The target is a flavodoxin-like domain-containing protein from Entomospira.

Target sequence: MNACVIYNSKTGNTKKIAYSIAKSVNIEAYAVQDVIDLSKVDILFLGDGNYAGNCSSAMQHFIENTLKEISVKHIVIFGTYGGLTNAMQKMRRRLQDLNLPIVPEEFGTKGRAWVFINMFHPNKDALHEADLFAKSIITAYTK

Starting minibinder sequence: MPRKAILTIEFGAGERTVSQILHLDDPDLSDAERLERIERLVRAYRELGYTVRKYEQDFDPDAQELKELVRRRLDAIRAAQ

This is the structural model for those sequences.
Amino acid sequence: MNACVIYNSKTGNTKKIAYSIAKSVNIEAYAVQDVIDLSKVDILFLGDGNYAGNCSSAMQHFIENTLKEISVKHIVIFGTYGGLTNAMQKMRRRLQDLNLPIVPEEFGTKGRAWVFINMFHPNKDALHEADLFAKSIITAYTK
Amino acid sequence: MPRKAILTIEFGAGERTVSQILHLDDPDLSDAERLERIERLVRAYRELGYTVRKYEQDFDPDAQELKELVRRRLDAIRAAQ
């Protein structure tokens, strides 16, 4: 199974989630600006944070210009923002508008600001949730 | 489905809970496929020791038939746990 994680992270919180996913299922994680020579991926985990209600401009450029050239079977989005924010919905809509194969499952924090959790405790609960999420995706999309 | 249909399921194991978001508003999915995606998600978490605790449906008004269908399936799953 050929899978990887591509992420953008300004504060490091999305990076921690990306690395938890990658470690959980033994795959590589790349910052979006460091992606080179990907041509075929079975499962792509794609993640960002919230930038004024949208994903980052780096991620938008990657989706529009680079991702379309990669043969991907399943795209799974994740994010480090509270609840069902406009940023995750806009990212999903952009992928759908480009007819990219986004799956219904997604990972995001719920209710509380991710920043508050990071400020007071290591994000053991969020990292554990990301681990469970990654395993559930592998179970669902590989046979 | 032309409109929003977002399902959030809270799974639990003892005192731990986790939430998983499932988008059911892809117009290329049939209702049968949407229900199968729910069943698959539930099975994946059950294999990890987690069961359905509660769920929230953020569905637009014109998705009421789907909302009821999803409710009935999740209530049946929860009752069988």

Every structure here, and every gain, loss or tie in binding, is computed rather than measured.

Problem: Binder V18, on the second strand, rests against target E129 and L132, while L48, on the first helix, meets target K135. What happens to predicted affinity when V18L+L48N is introduced?

Solution: It falls, and no reliable bound structure emerges. Leucine may crowd position 18, or asparagine may be too short and polar at 48, but the pair cannot tell us which. The starting design remains the running best.

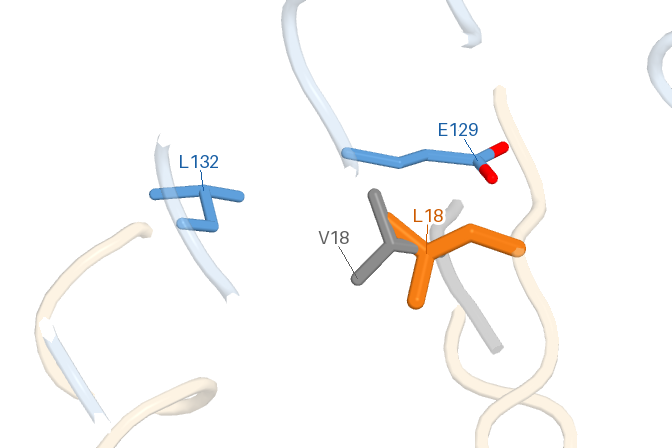
V18L is shown near target E129 and L132, with the old side chain gray, the new one orange and target residues blue. Throughout, dashed lines are the polar contacts of just the one model drawn; the text follows the consensus of the predictions, so the two can differ.

Problem: Binder I6, on the first strand, touches target L84. I21, on the second, touches target L84 and E106 and shares a backbone hydrogen bond with E106. How would you describe the predicted impact of I6W+I21W on binding?

Solution: Negligible, most likely, so neither is kept. W6 meets target Q89, while W21 keeps the backbone bond and lies against target E106 and G108. Neighboring contacts loosen, so the large rings seem merely to trade one interaction for another.

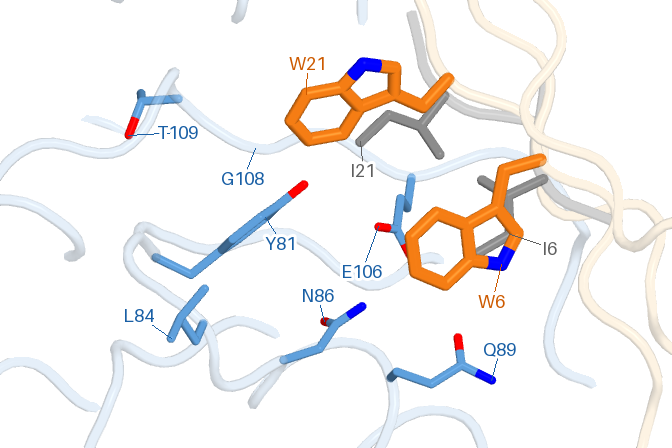
I6W+I21W is shown with target L84, Q89, E106 and G108.

Problem: Binder L22, on the second strand, nestles against target P104 and E105, and L48 touches target K135. Is predicted binding better after L22R+L48I, or not?

Solution: No, it is worse, and the model finds no dependable placement. A charged arginine may suit the proline ring poorly despite the glutamate nearby, or isoleucine's early branch may fit the helix badly. Both are dropped.

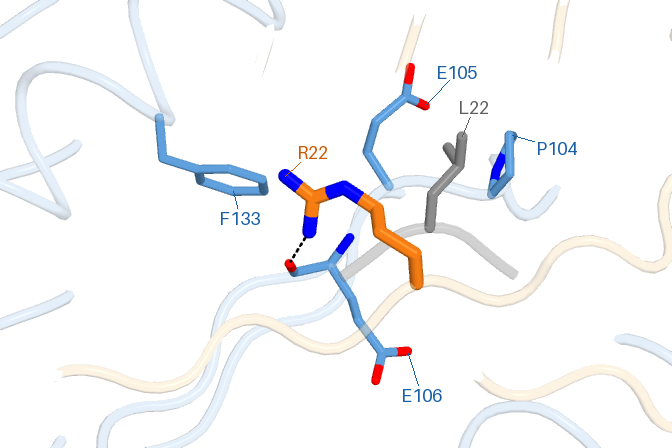
L22R is shown with target P104, E105, E106 and F133.

Problem: Binder L22 still meets target P104 and E105, and A44, on the first helix, sits against target S136 and T139. What does L22W+A44L do to predicted affinity?

Solution: Affinity falls, with the binding geometry left uncertain. Both replacements add bulk where the chains already meet, so either could hold them apart. The running best stands.

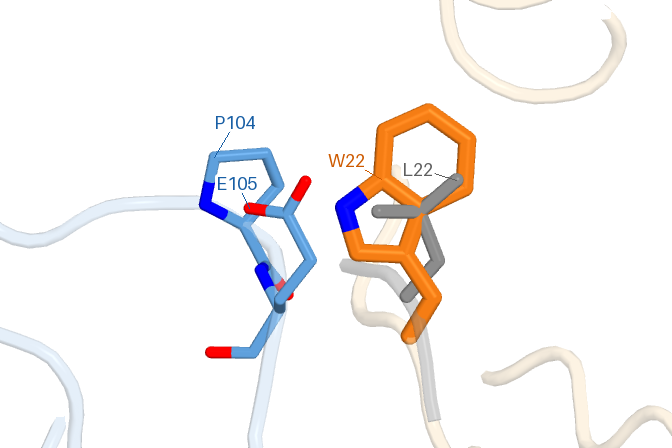
L22W is shown beside target P104 and E105.

Problem: Binder L48 leans on target K135. What is the expected impact of L48Y alone?

Solution: Most likely negligible, and leucine stays. Y48 touches target L132 as well as K135, while binder I6 loses target L84. An aromatic ring can apparently cover this stretch of target helix about as well as leucine does.

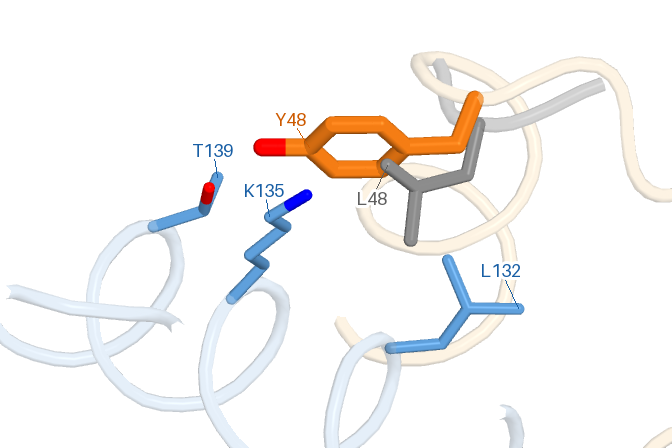
L48Y is shown with target L132, K135 and T139.

Problem: Binder K4, in a loop, only grazes target Q89, and V18 contacts target E129 and L132. Does K4R+V18A improve predicted binding, or not?

Solution: Yes, greatly, and this design becomes the running best. R4 hydrogen-bonds to target Q89, while A18 touches only target E129. Arginine's reach and its hydrogen-bond donors may help, or losing valine's branch may let the strand settle. Neither replacement can claim the credit alone.

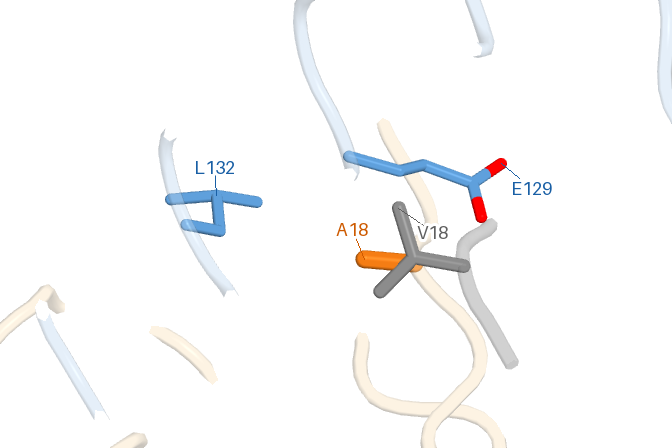
V18A is shown beside target E129 and L132.

Problem: In the running best, binder L48 lies against target L132 and K135. What happens to predicted affinity with L48R?

Solution: It falls steeply, so leucine stays. R48 reaches the same residues, but along the binder helix R40 loses target Y141, A44 loses target T139 and Y45 loses target S136. Although binder I21 regains target L84, a positive charge beside target K135 probably unsettles the meeting of the helices.

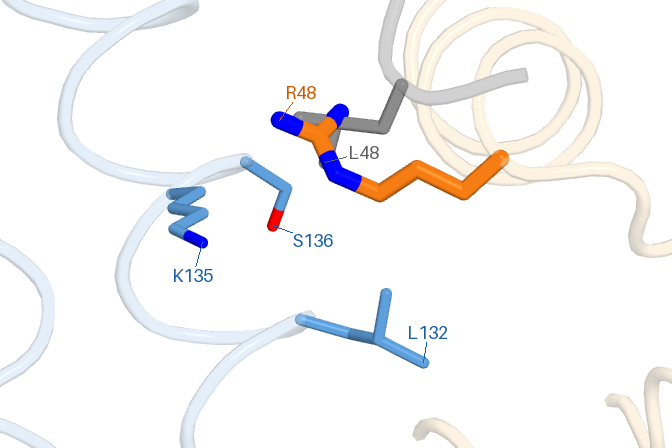
L48R is shown with target L132, K135 and S136.

Problem: Binder E47, on the first helix, just brushes target T139. How would you describe the predicted effect of E47Q?

Solution: Negligible, most likely, and it is not adopted. Q47 is just as marginal a contact, which suggests that the charge here contributes little in this design.

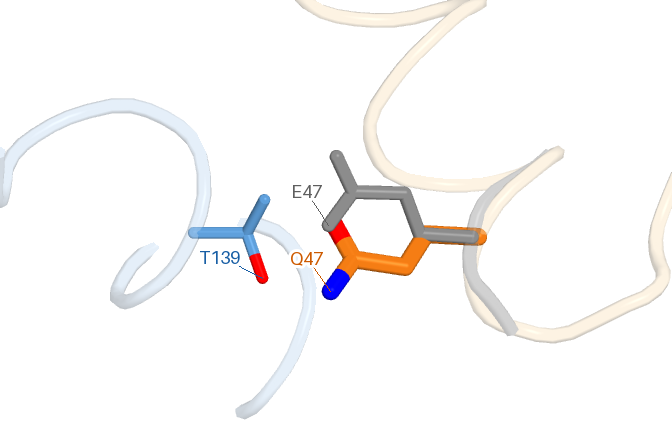
E47Q is shown near target T139.

Problem: Binder Q20, on the second strand, touches target F133 and hydrogen-bonds to the backbone of target E106. Binder I21 lies against E106 and pairs with its backbone. Is computed binding better after Q20E+I21A, or not?

Solution: No, it is far worse, and both are discarded. E20 loses the bond to E106, instead bonding to target S136 and touching target E105 and F133. A21 retains only the backbone pairing. A negative charge near target glutamates is a plausible cause, though the lost isoleucine may also matter.

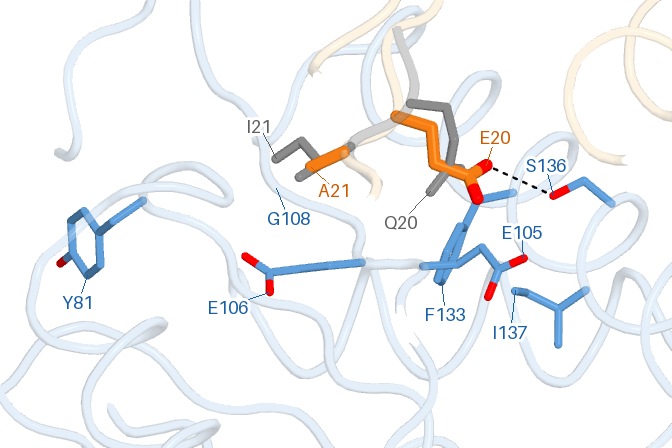
Q20E+I21A is shown with target E105, E106, F133 and S136.

Problem: Binder R37, on the first helix, rests on target P104. What happens to predicted affinity when R37Q is introduced?

Solution: It rises, and Q37 joins the running best. Glutamine touches the same proline, so the contacts do not explain the gain. Perhaps a shorter, neutral side chain is easier to accommodate where arginine has no charged partner on the target.

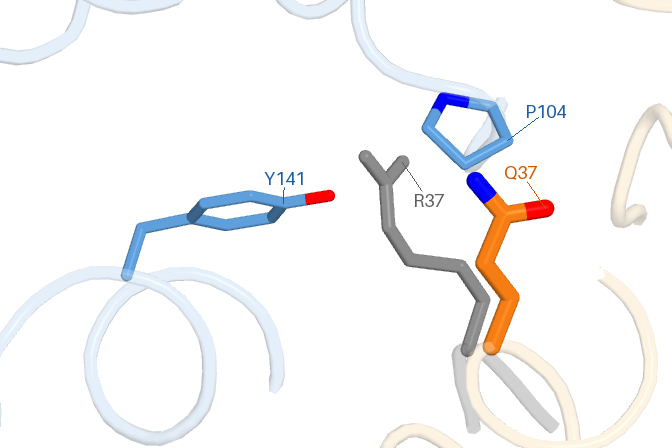
R37Q is shown with target P104 and Y141.

Problem: Binder A18 touches target E129, while Y50, in a loop, hydrogen-bonds to target H128 and covers target L132. How would you rate the predicted impact of A18E+Y50R?

Solution: Strongly negative, most likely, with no trustworthy model of the complex. E18 would face the like charge of target E129, and R50 would take an aromatic ring away from target L132. Either could be responsible, and neither is kept.

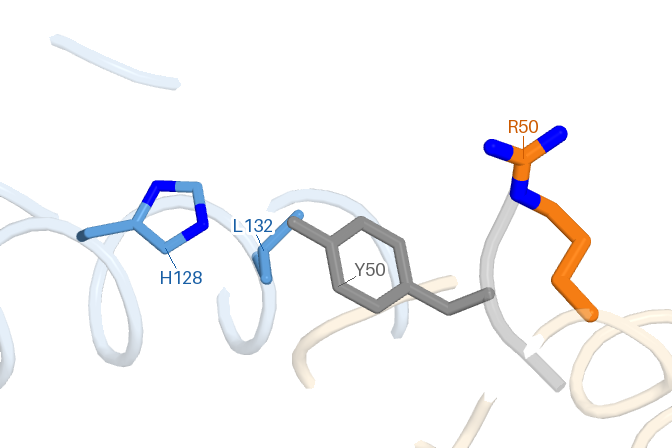
Y50R, laid onto the earlier design's pose, is shown with target H128 and L132.

Problem: Binder A18 meets target E129, and I21 touches target E106 and shares a backbone hydrogen bond with it. Is predicted binding better after A18H+I21P, or not?

Solution: Better, yes, and both enter the running best. H18 hydrogen-bonds to target E129 and touches target L132. Proline has no backbone NH, and P21 gives up the bond to E106, only skimming that target loop. Binder Q20 and L41 now reach target E105, and A44 shifts from target S136 to A140. Histidine's polar ring may suit its acidic neighbor, or proline may shape the strand favorably; their shares are unknown.

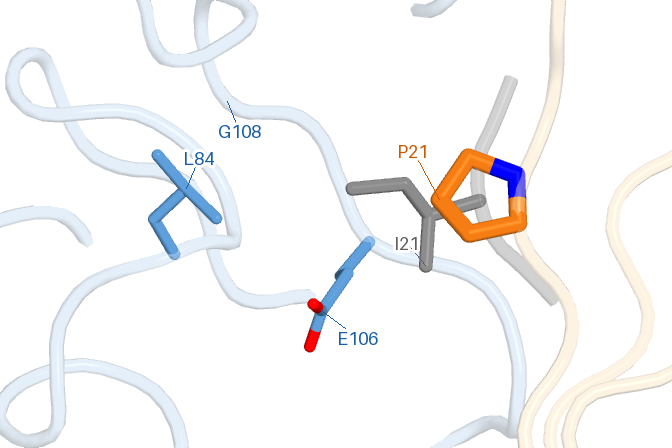
I21P is shown with target L84, E106 and G108.

Problem: Binder Q20 now lies against target E105 and F133, still bonded to the backbone of target E106. What does Q20E by itself do to predicted affinity?

Solution: Affinity falls sharply, no convincing complex is found, and glutamine stays. Its amide can donate a hydrogen bond to a backbone carbonyl, whereas glutamate cannot and also brings negative charge to an acidic loop. This replacement could therefore account for the earlier Q20E+I21A result too.

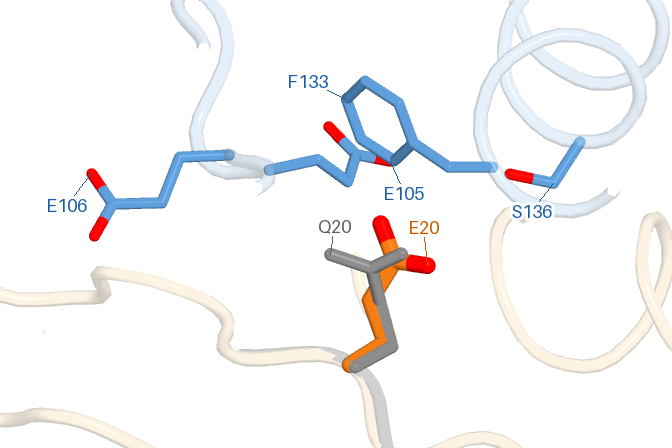
Q20E, laid onto the earlier design's pose, is shown with target E105, E106, F133 and S136.

Problem: Binder L22 touches target P104 and E105. Next on the strand, H23 contacts target R92, P104 and E106, hydrogen-bonding to E106 and pairing backbones with P104. What is the expected impact of L22I+H23F?

Solution: Negligible, most likely, so the running best stands. I22 keeps leucine's partners. F23 keeps the backbone pairing and loses the bond to E106, but reaches target L84, while binder D25 gains a bond to target Q96. These gains may offset the loss.

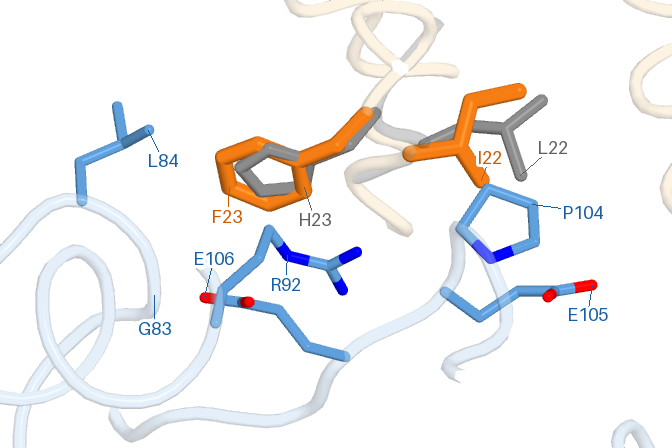
L22I+H23F is shown with target L84, R92, P104, E105 and E106.

Problem: Binder H23 sits among target R92, P104 and E106, and L48 now meets target K135 and S136. Does H23W+L48Y give better predicted binding, or not?

Solution: No, it is much worse, and neither is retained. W23 keeps histidine's hydrogen bonds but trades side-chain contact with target P104 for Q89. Y48 touches target L132 and K135 and bonds to target T139. The contacts do not explain the drop. Since L48Y was neutral earlier, tryptophan's bulk is the likelier cause, though the surrounding design has changed since then.

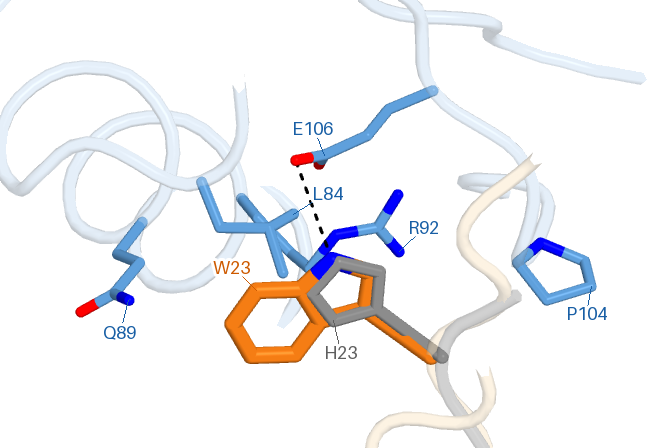
H23W is shown with target Q89, R92, P104 and E106.

Problem: Binder A44 fits against target T139 and A140, and Y50 covers target L132. What happens to predicted affinity when A44L+Y50Q is introduced?

Solution: It falls a long way, and the binder's placement becomes uncertain, so both are dropped. Leucine may wedge the helices apart, while glutamine offers target L132 less hydrophobic cover. A44L has now appeared in two losing designs, though never alone.

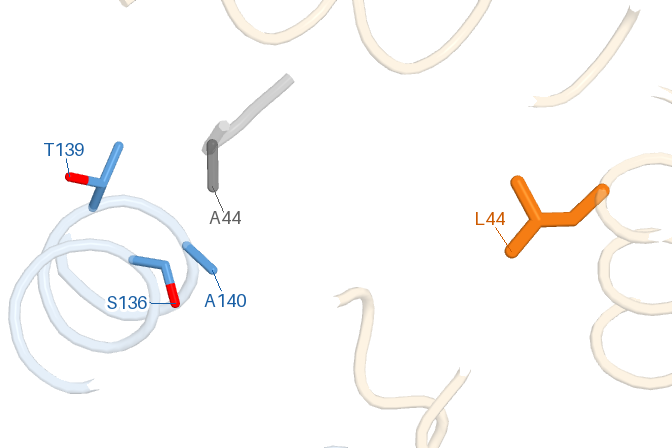
A44L, laid onto the earlier design's pose, is shown with target S136, T139 and A140.

Problem: Binder L22 lies against target P104 and E105, and Y50 against target L132. How would you describe the predicted impact of L22M+Y50V?

Solution: Negative, most likely, and the running best is unchanged. M22 touches only P104, and V50 has no lasting contact with the target. Methionine may fill leucine's space less well, and valine seems too short to reach L132.

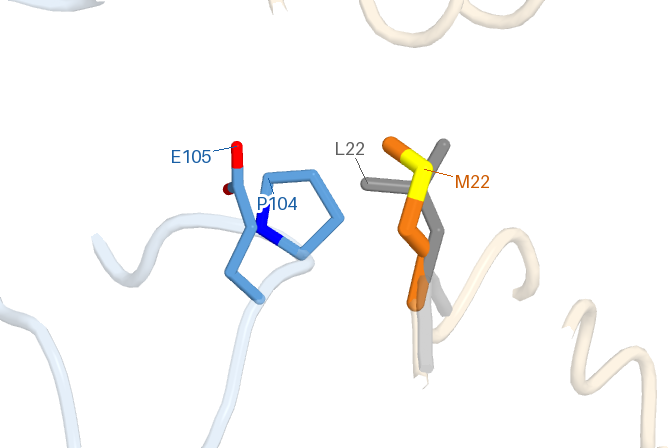
L22M is shown beside target P104 and E105.

The best design overall carries K4R+V18H+I21P+R37Q. It is predicted to bind far better than the starting design, with a confidently modelled interface.

Final sequence: MPRRAILTIEFGAGERTHSQPLHLDDPDLSDAERLEQIERLVRAYRELGYTVRKYEQDFDPDAQELKELVRRRLDAIRAAQ

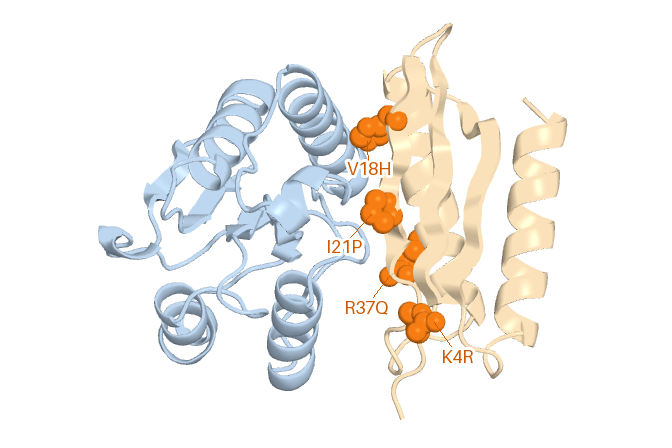
The final complex shows the target in pale blue and the binder in pale orange, with side chains that differ from the start as orange spheres.

What does this target want from a binder? Along its P104–E106 loop, the predictions favor a binder strand with glutamine at 20 to bond to the backbone, leucine or isoleucine at 22, and a modest ring such as histidine or phenylalanine at 23. Proline is accepted at 21, and glutamine is preferred to arginine at helix position 37, beside target P104.

Along the target helix from E129 to A140, they favor histidine at binder position 18, a small residue at 44, an uncharged, largely hydrophobic one at 48, and tyrosine at 50 over target L132. Binder R40, L41, Y45 and E47 complete the modelled interface. Arginine at 4 arrives with a large predicted gain but is not among the final contacts.

The clearest things to avoid are glutamate at 20 and arginine at 48, each strongly unfavorable in the predictions on its own. Evidence from paired replacements also cautions against glutamate at 18, tryptophan at 22 or 23, arginine at 22, extra bulk at 44 and loss of the ring at 50.